# Shaping a minibinder against bacterial metallothionein

The target is a bacterial metallothionein, a small, cysteine-rich protein that binds metals. Its site consists mostly of loops, which offer hydrophobic side chains and exposed backbone.

Target sequence: MSMTTAILESTLTCPQCGHARQETMPTDACQFFYECERCKTVLSPKAGDCCVFCSYGTVKCPPMQAQRGCCG

Starting binder, 92 residues: SSWKRMIRNLIERIDDLKEIFPDAKMLAKNIKNALDQLIRILKKMGREVSDRVIDMIEDIRDDAEEMEKDDNISAKEIADRVRDRLREVLAN

Every structure and binding outcome here is computed rather than measured.

At the start, binder helices 1 and 2 pack around target F32 and F33. Each trial changes the binder and is compared with the reference, the best design so far. Changes carry forward only when a trial becomes the reference.

## Around the target's phenylalanines

Problem: What follows from N to S at position 9 (helix 1) and I to T at position 41 (helix 2)?

Solution: Computed binding goes down. S9 hydrogen-bonds to target S44, but the smaller, polar T41 loses target F33 while keeping V42. Lost packing may outweigh the new bond.

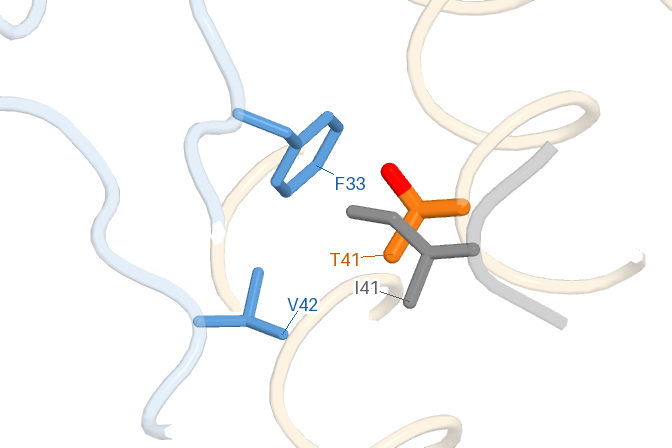
I to T at position 41 beside target F33 and V42, with old side chain gray, new orange and target blue. In every panel, a dashed line is a polar contact in that particular model; the description keeps to bonds found in a majority of the models.

Problem: How do D to L at position 16 (helix 1) and Q to V at position 37 (helix 2) fare?

Solution: Predicted affinity is lower. Q37 hydrogen-bonds to the target backbone at C30, F32 and F33, which valine's side chain cannot do. L16 reaches target C50, but the binder shifts and loses other phenylalanine contacts.

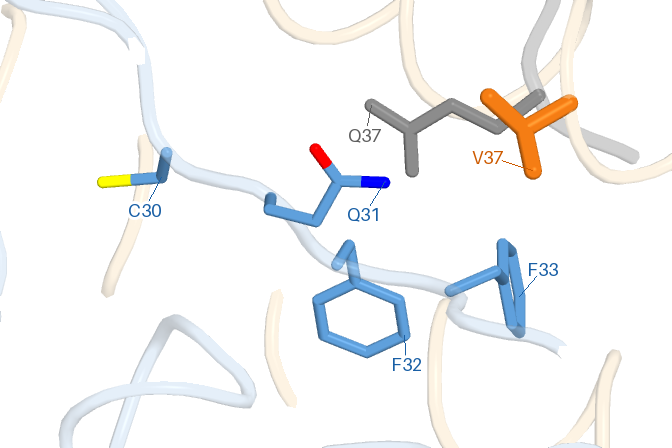
Q to V at position 37, with target C30 through F33.

Problem: What about E to D at position 12 and R to H at position 13, in helix 1?

Solution: Computed binding holds level. H13 keeps target F32, trades A47 for P45, and hydrogen-bonds to the target backbone at P45 and K46. Position 12 makes no lasting contact either way.

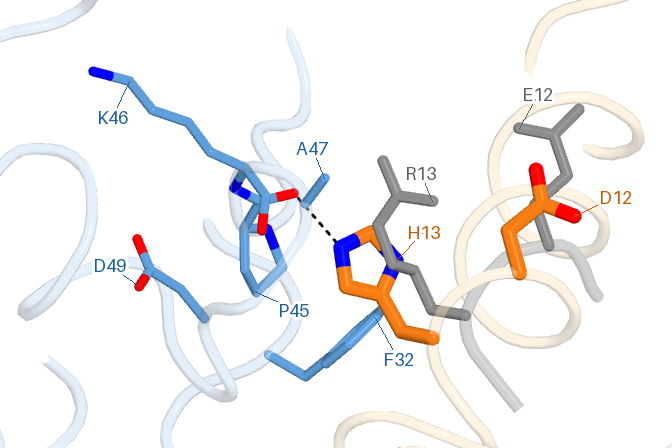
R to H at position 13 and E to D at position 12, with target F32, P45 and K46.

Problem: In helix 2, what do L to H at position 38 and K to I at position 44 do?

Solution: The design is predicted to bind worse. Isoleucine forfeits the salt bridge to target E35. H38 touches target F32 as well as F33, but its polar ring may suit them poorly, and the binder repositions.

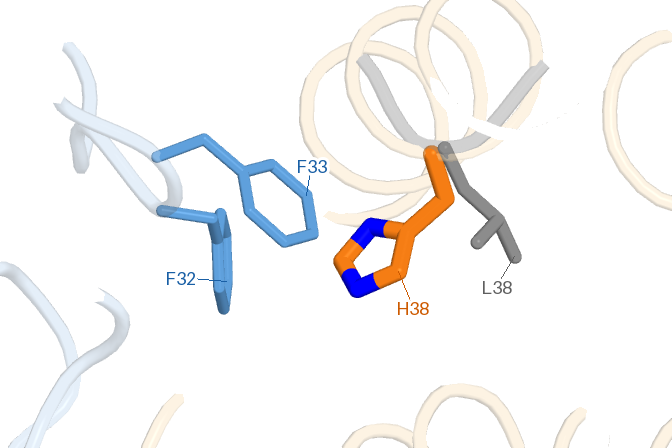
L to H at position 38 near target F32 and F33, with the old binder overlaid on the new pose.

Problem: What comes of R to Y at position 13 and Q to S at position 37?

Solution: Computed binding goes down. The binder cannot be placed reliably, so its contacts are unknown. Serine may be too short to replace glutamine's bonds to the target backbone.

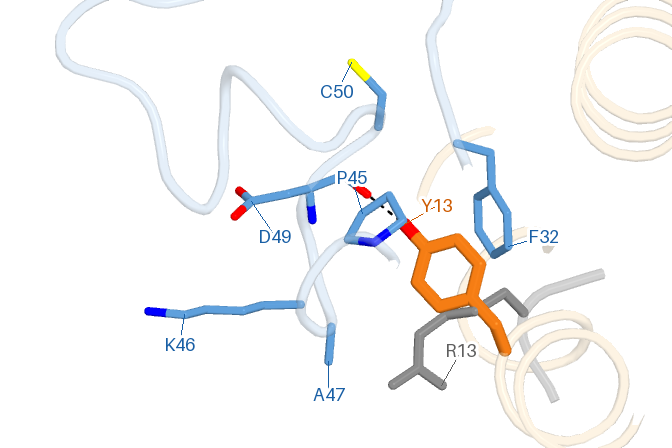
R to Y at position 13, with target F32 and A47.

Problem: How do L to I at position 17 (helix 1) and A to I at position 34 (helix 2) compare?

Solution: Predicted affinity is similar. I17 gains target F32 and I34 adds target F33, but binder N30 loses its bond to the target's C30 backbone, perhaps cancelling the benefit.

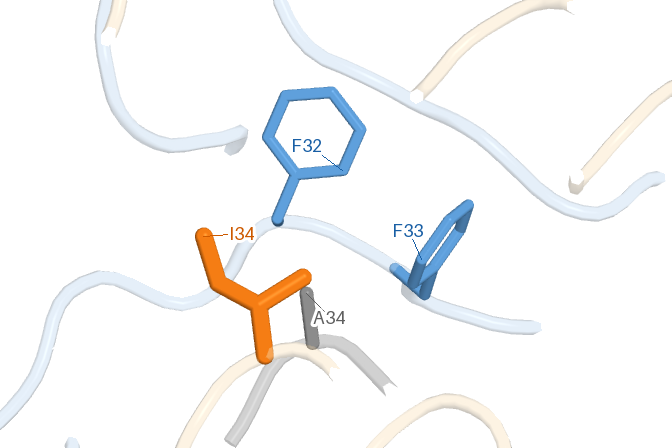
A to I at position 34, with target F32 and F33.

Problem: What happens with L to K at position 10 (helix 1) and L to V at position 38?

Solution: Predicted affinity is far lower, and no reliable complex emerges. In the reference, these leucines cover target F32 and F33 respectively. Charging one and shortening the other plausibly disrupts that hydrophobic center.

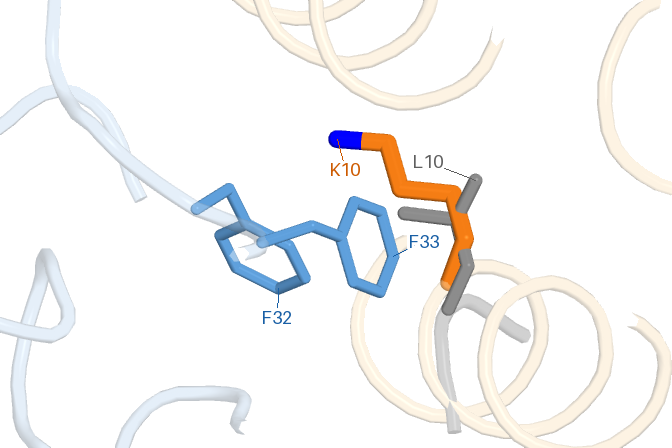
L to K at position 10, with target F32 and F33.

## The helix 1 face and the target backbone

Problem: What results from M to R at position 6, N to H at position 9 and F to I at position 21?

Solution: Computed binding stays about the same. In helix 1, R6 keeps target V42 but loses F33, while H9 hydrogen-bonds to target S44. Loop residue 21 exchanges target C30 and C50 for C70.

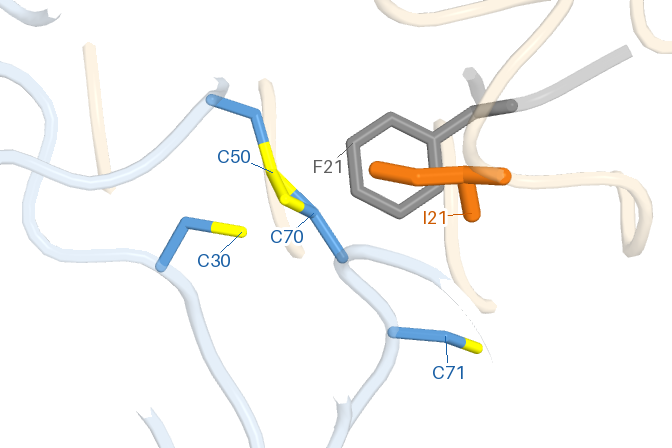
F to I at position 21, with target C30, C50 and C70.

Problem: How do I to A at position 20 (helix 1) and Q to E at position 37 fare?

Solution: Computed binding goes up, making this the reference. A20 retains target C50 and C70, adds M64, and bonds through its backbone to target Q67, perhaps because alanine allows a closer approach. E37 keeps the bonds to the target's F32 and F33 backbone but loses C30. Neither change is tested alone.

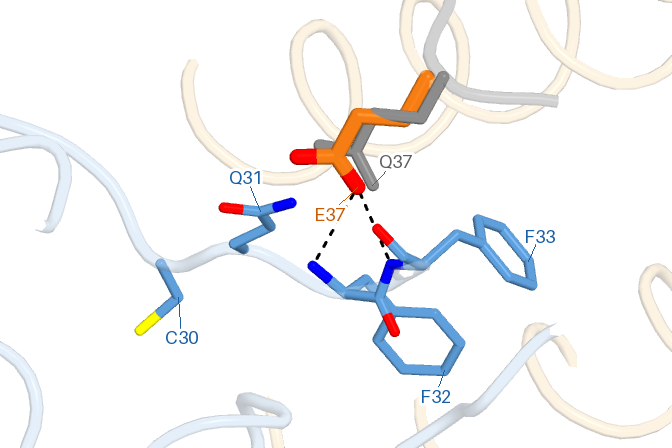
Q to E at position 37, with target C30 through F33.

Problem: What about R to N at position 13 and K to R at position 29 (helix 2)?

Solution: Predicted affinity is lower. In the reference, K29 forms a salt bridge and hydrogen bond with target D28, which arginine loses despite its matching charge. The shorter N13 bonds to target backbone but gives up packing against target K46 and A47.

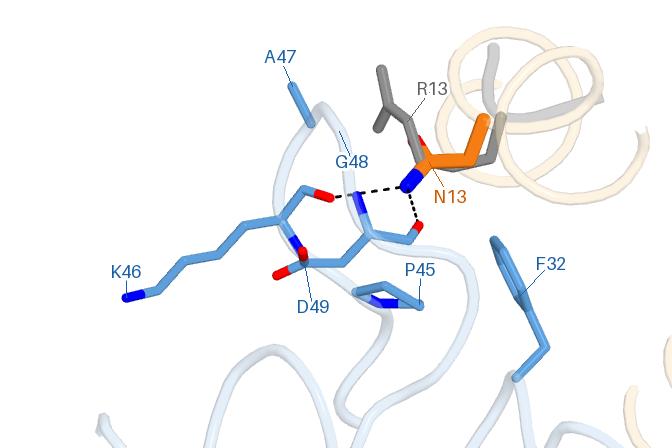
R to N at position 13, with target F32, K46 and D49.

Problem: What do N to E at position 9 and K to H at position 29 bring?

Solution: Computed binding is essentially unchanged. E9 keeps target S44 and adds F32. H29 hydrogen-bonds to target D28 without the salt bridge, so gains and losses may balance.

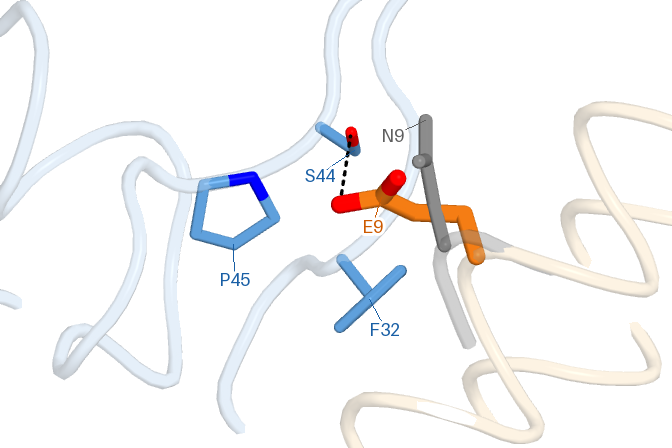
N to E at position 9, with target F32 and S44.

Problem: How does the design respond to N to D at position 9 and A to H at position 20?

Solution: It is predicted to bind about as well. D9, similar in size to asparagine, preserves the bond to target S44. H20 keeps target C50, M64 and Q67, losing C70.

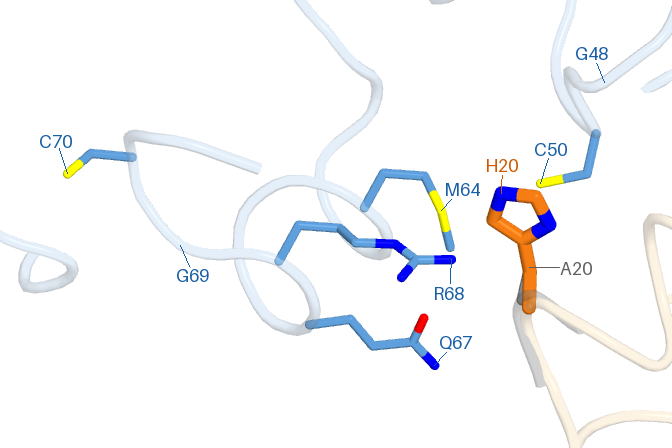
A to H at position 20, with target C50, M64 and Q67.

Problem: What follows from N to E at position 9 and A to F at position 20?

Solution: Predicted affinity holds steady. E9 again adds target F32, while F20 exchanges target M64 and Q67 for D49. Position 20 apparently tolerates a ring, so smallness alone seems not to be decisive.

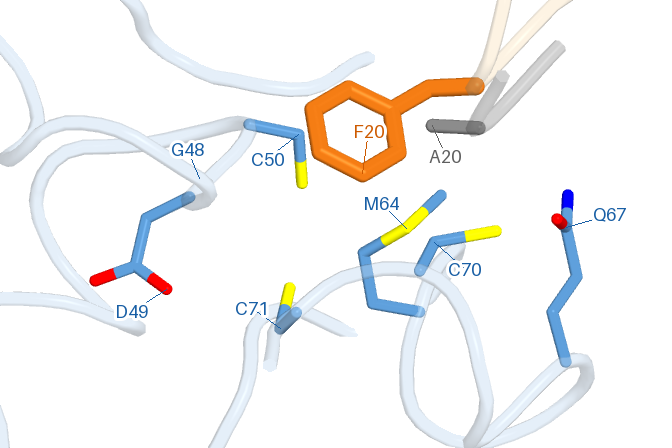
A to F at position 20, with target D49, C50 and C70.

Problem: What comes of R to H at position 13 and E to R at position 66 (helix 3)?

Solution: Computed binding stays level. H13 again bonds to the target backbone at P45 and K46, giving up packing against target K46 and A47. Neither residue at position 66 steadily touches the target.

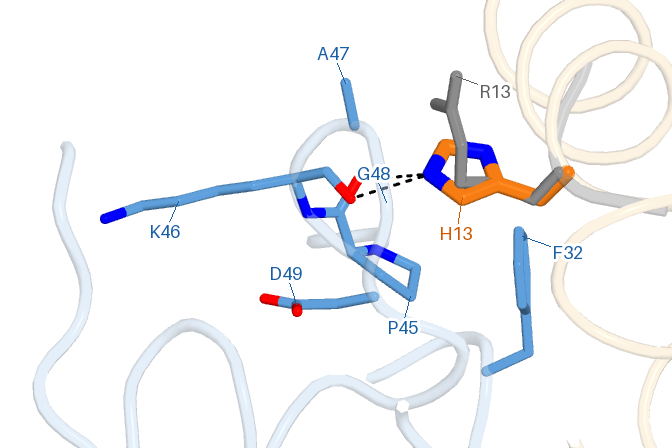
R to H at position 13, with target P45, K46 and A47.

Problem: How do D to M at position 16 and F to L at position 21 compare?

Solution: The pair is predicted to bind worse. M16 reaches target C50 but loses aspartate's bond to the target's G48 backbone. L21 meets only target C71, whereas phenylalanine spans target C30, P63 and M64. Either loss could matter.

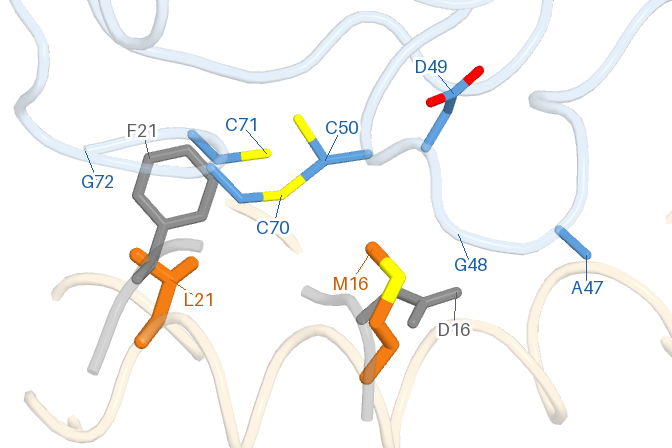
D to M at position 16 and F to L at position 21, with target G48, C50 and C71.

## Across both contact helices

Problem: In helix 2, what do N to I at position 33 and A to L at position 34 do?

Solution: Computed binding goes down. I33 only grazes target A29, where asparagine packs, and L34 still meets just target F32. The added bulk may disturb helix 1, where binder D16 loses its bond to target G48.

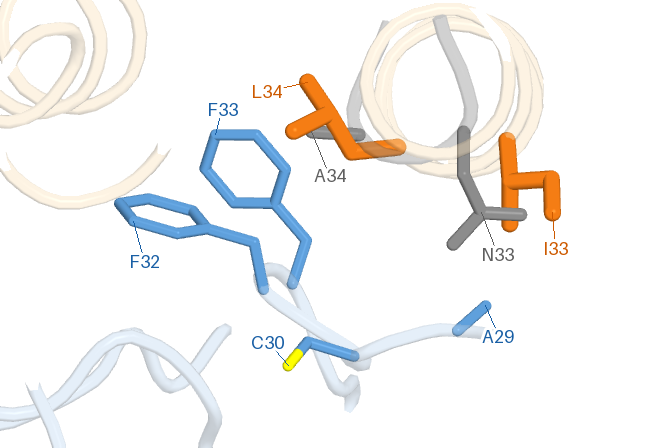
A to L at position 34 and N to I at position 33, with target A29 and F32.

Problem: What happens with R to H at position 13 and K to H at position 29?

Solution: Predicted affinity is higher, and this becomes the reference. H13 lies against target F32 and P45 and bonds to the P45 and K46 backbone. H29 keeps only the bond to the target's D28 backbone. Each change appears in earlier neutral trials, and the contacts do not explain why this pairing helps.

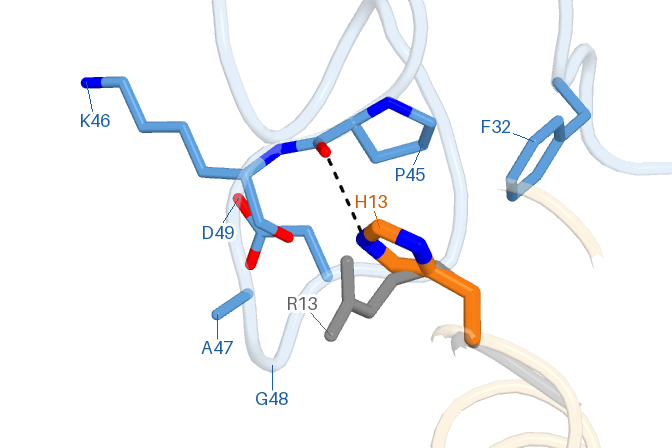
R to H at position 13, with target F32, P45 and K46.

Problem: What results from N to E at position 9, I to L at position 41 and D to R at position 84 (helix 4)?

Solution: Computed binding goes up, and all three changes carry forward. E9 keeps target S44, L41 keeps target F33 and V42, and position 84 still makes no lasting contact. Binder L10 loses target F33. These contacts leave the gain unexplained.

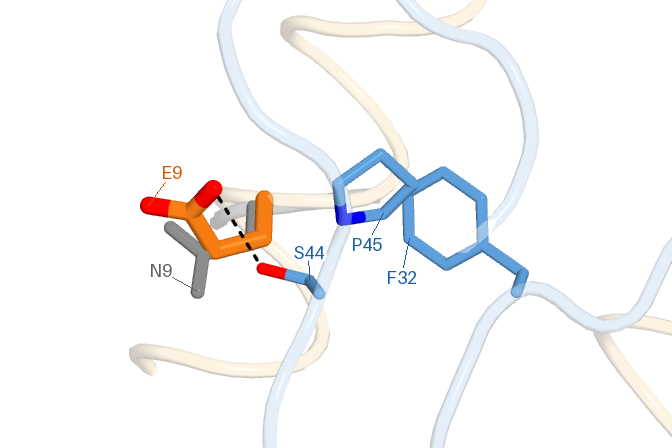
N to E at position 9, with target F32, S44 and P45.

## The whole interface

This reference is the overall best, predicted to bind far better than the start: SSWKRMIRELIEHIDDLKEAFPDAKMLAHNIKNALDELIRLLKKMGREVSDRVIDMIEDIRDDAEEMEKDDNISAKEIADRVRRRLREVLAN

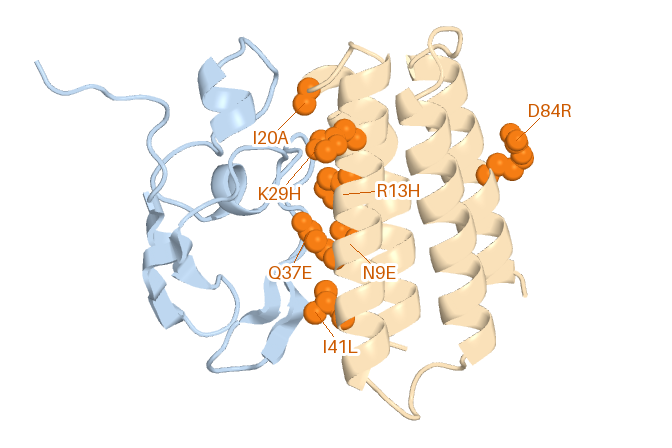
The whole complex, with target pale blue, binder pale orange and changed side chains as orange spheres.

The predictions favor hydrophobic cover for target F32, F33 and V42, supplied by binder M6, L10, A34, L38 and L41, with aromatic F21 against target C30 and P63.

They also favor polar groups that reach target backbone: histidines together at binder positions 13 and 29, plus D16, N30 and E37. Binder E9 bonds to target S44, and K44 pairs with target E35. Positions 9 and 20 accept several side chains.

The warnings are inferred from combined changes. Avoid charge at position 10, smaller or polar residues at 38 and 41, short side chains at 37, bulky hydrophobics at 33 and 34 together, and hydrophobic replacements for D16 or K44.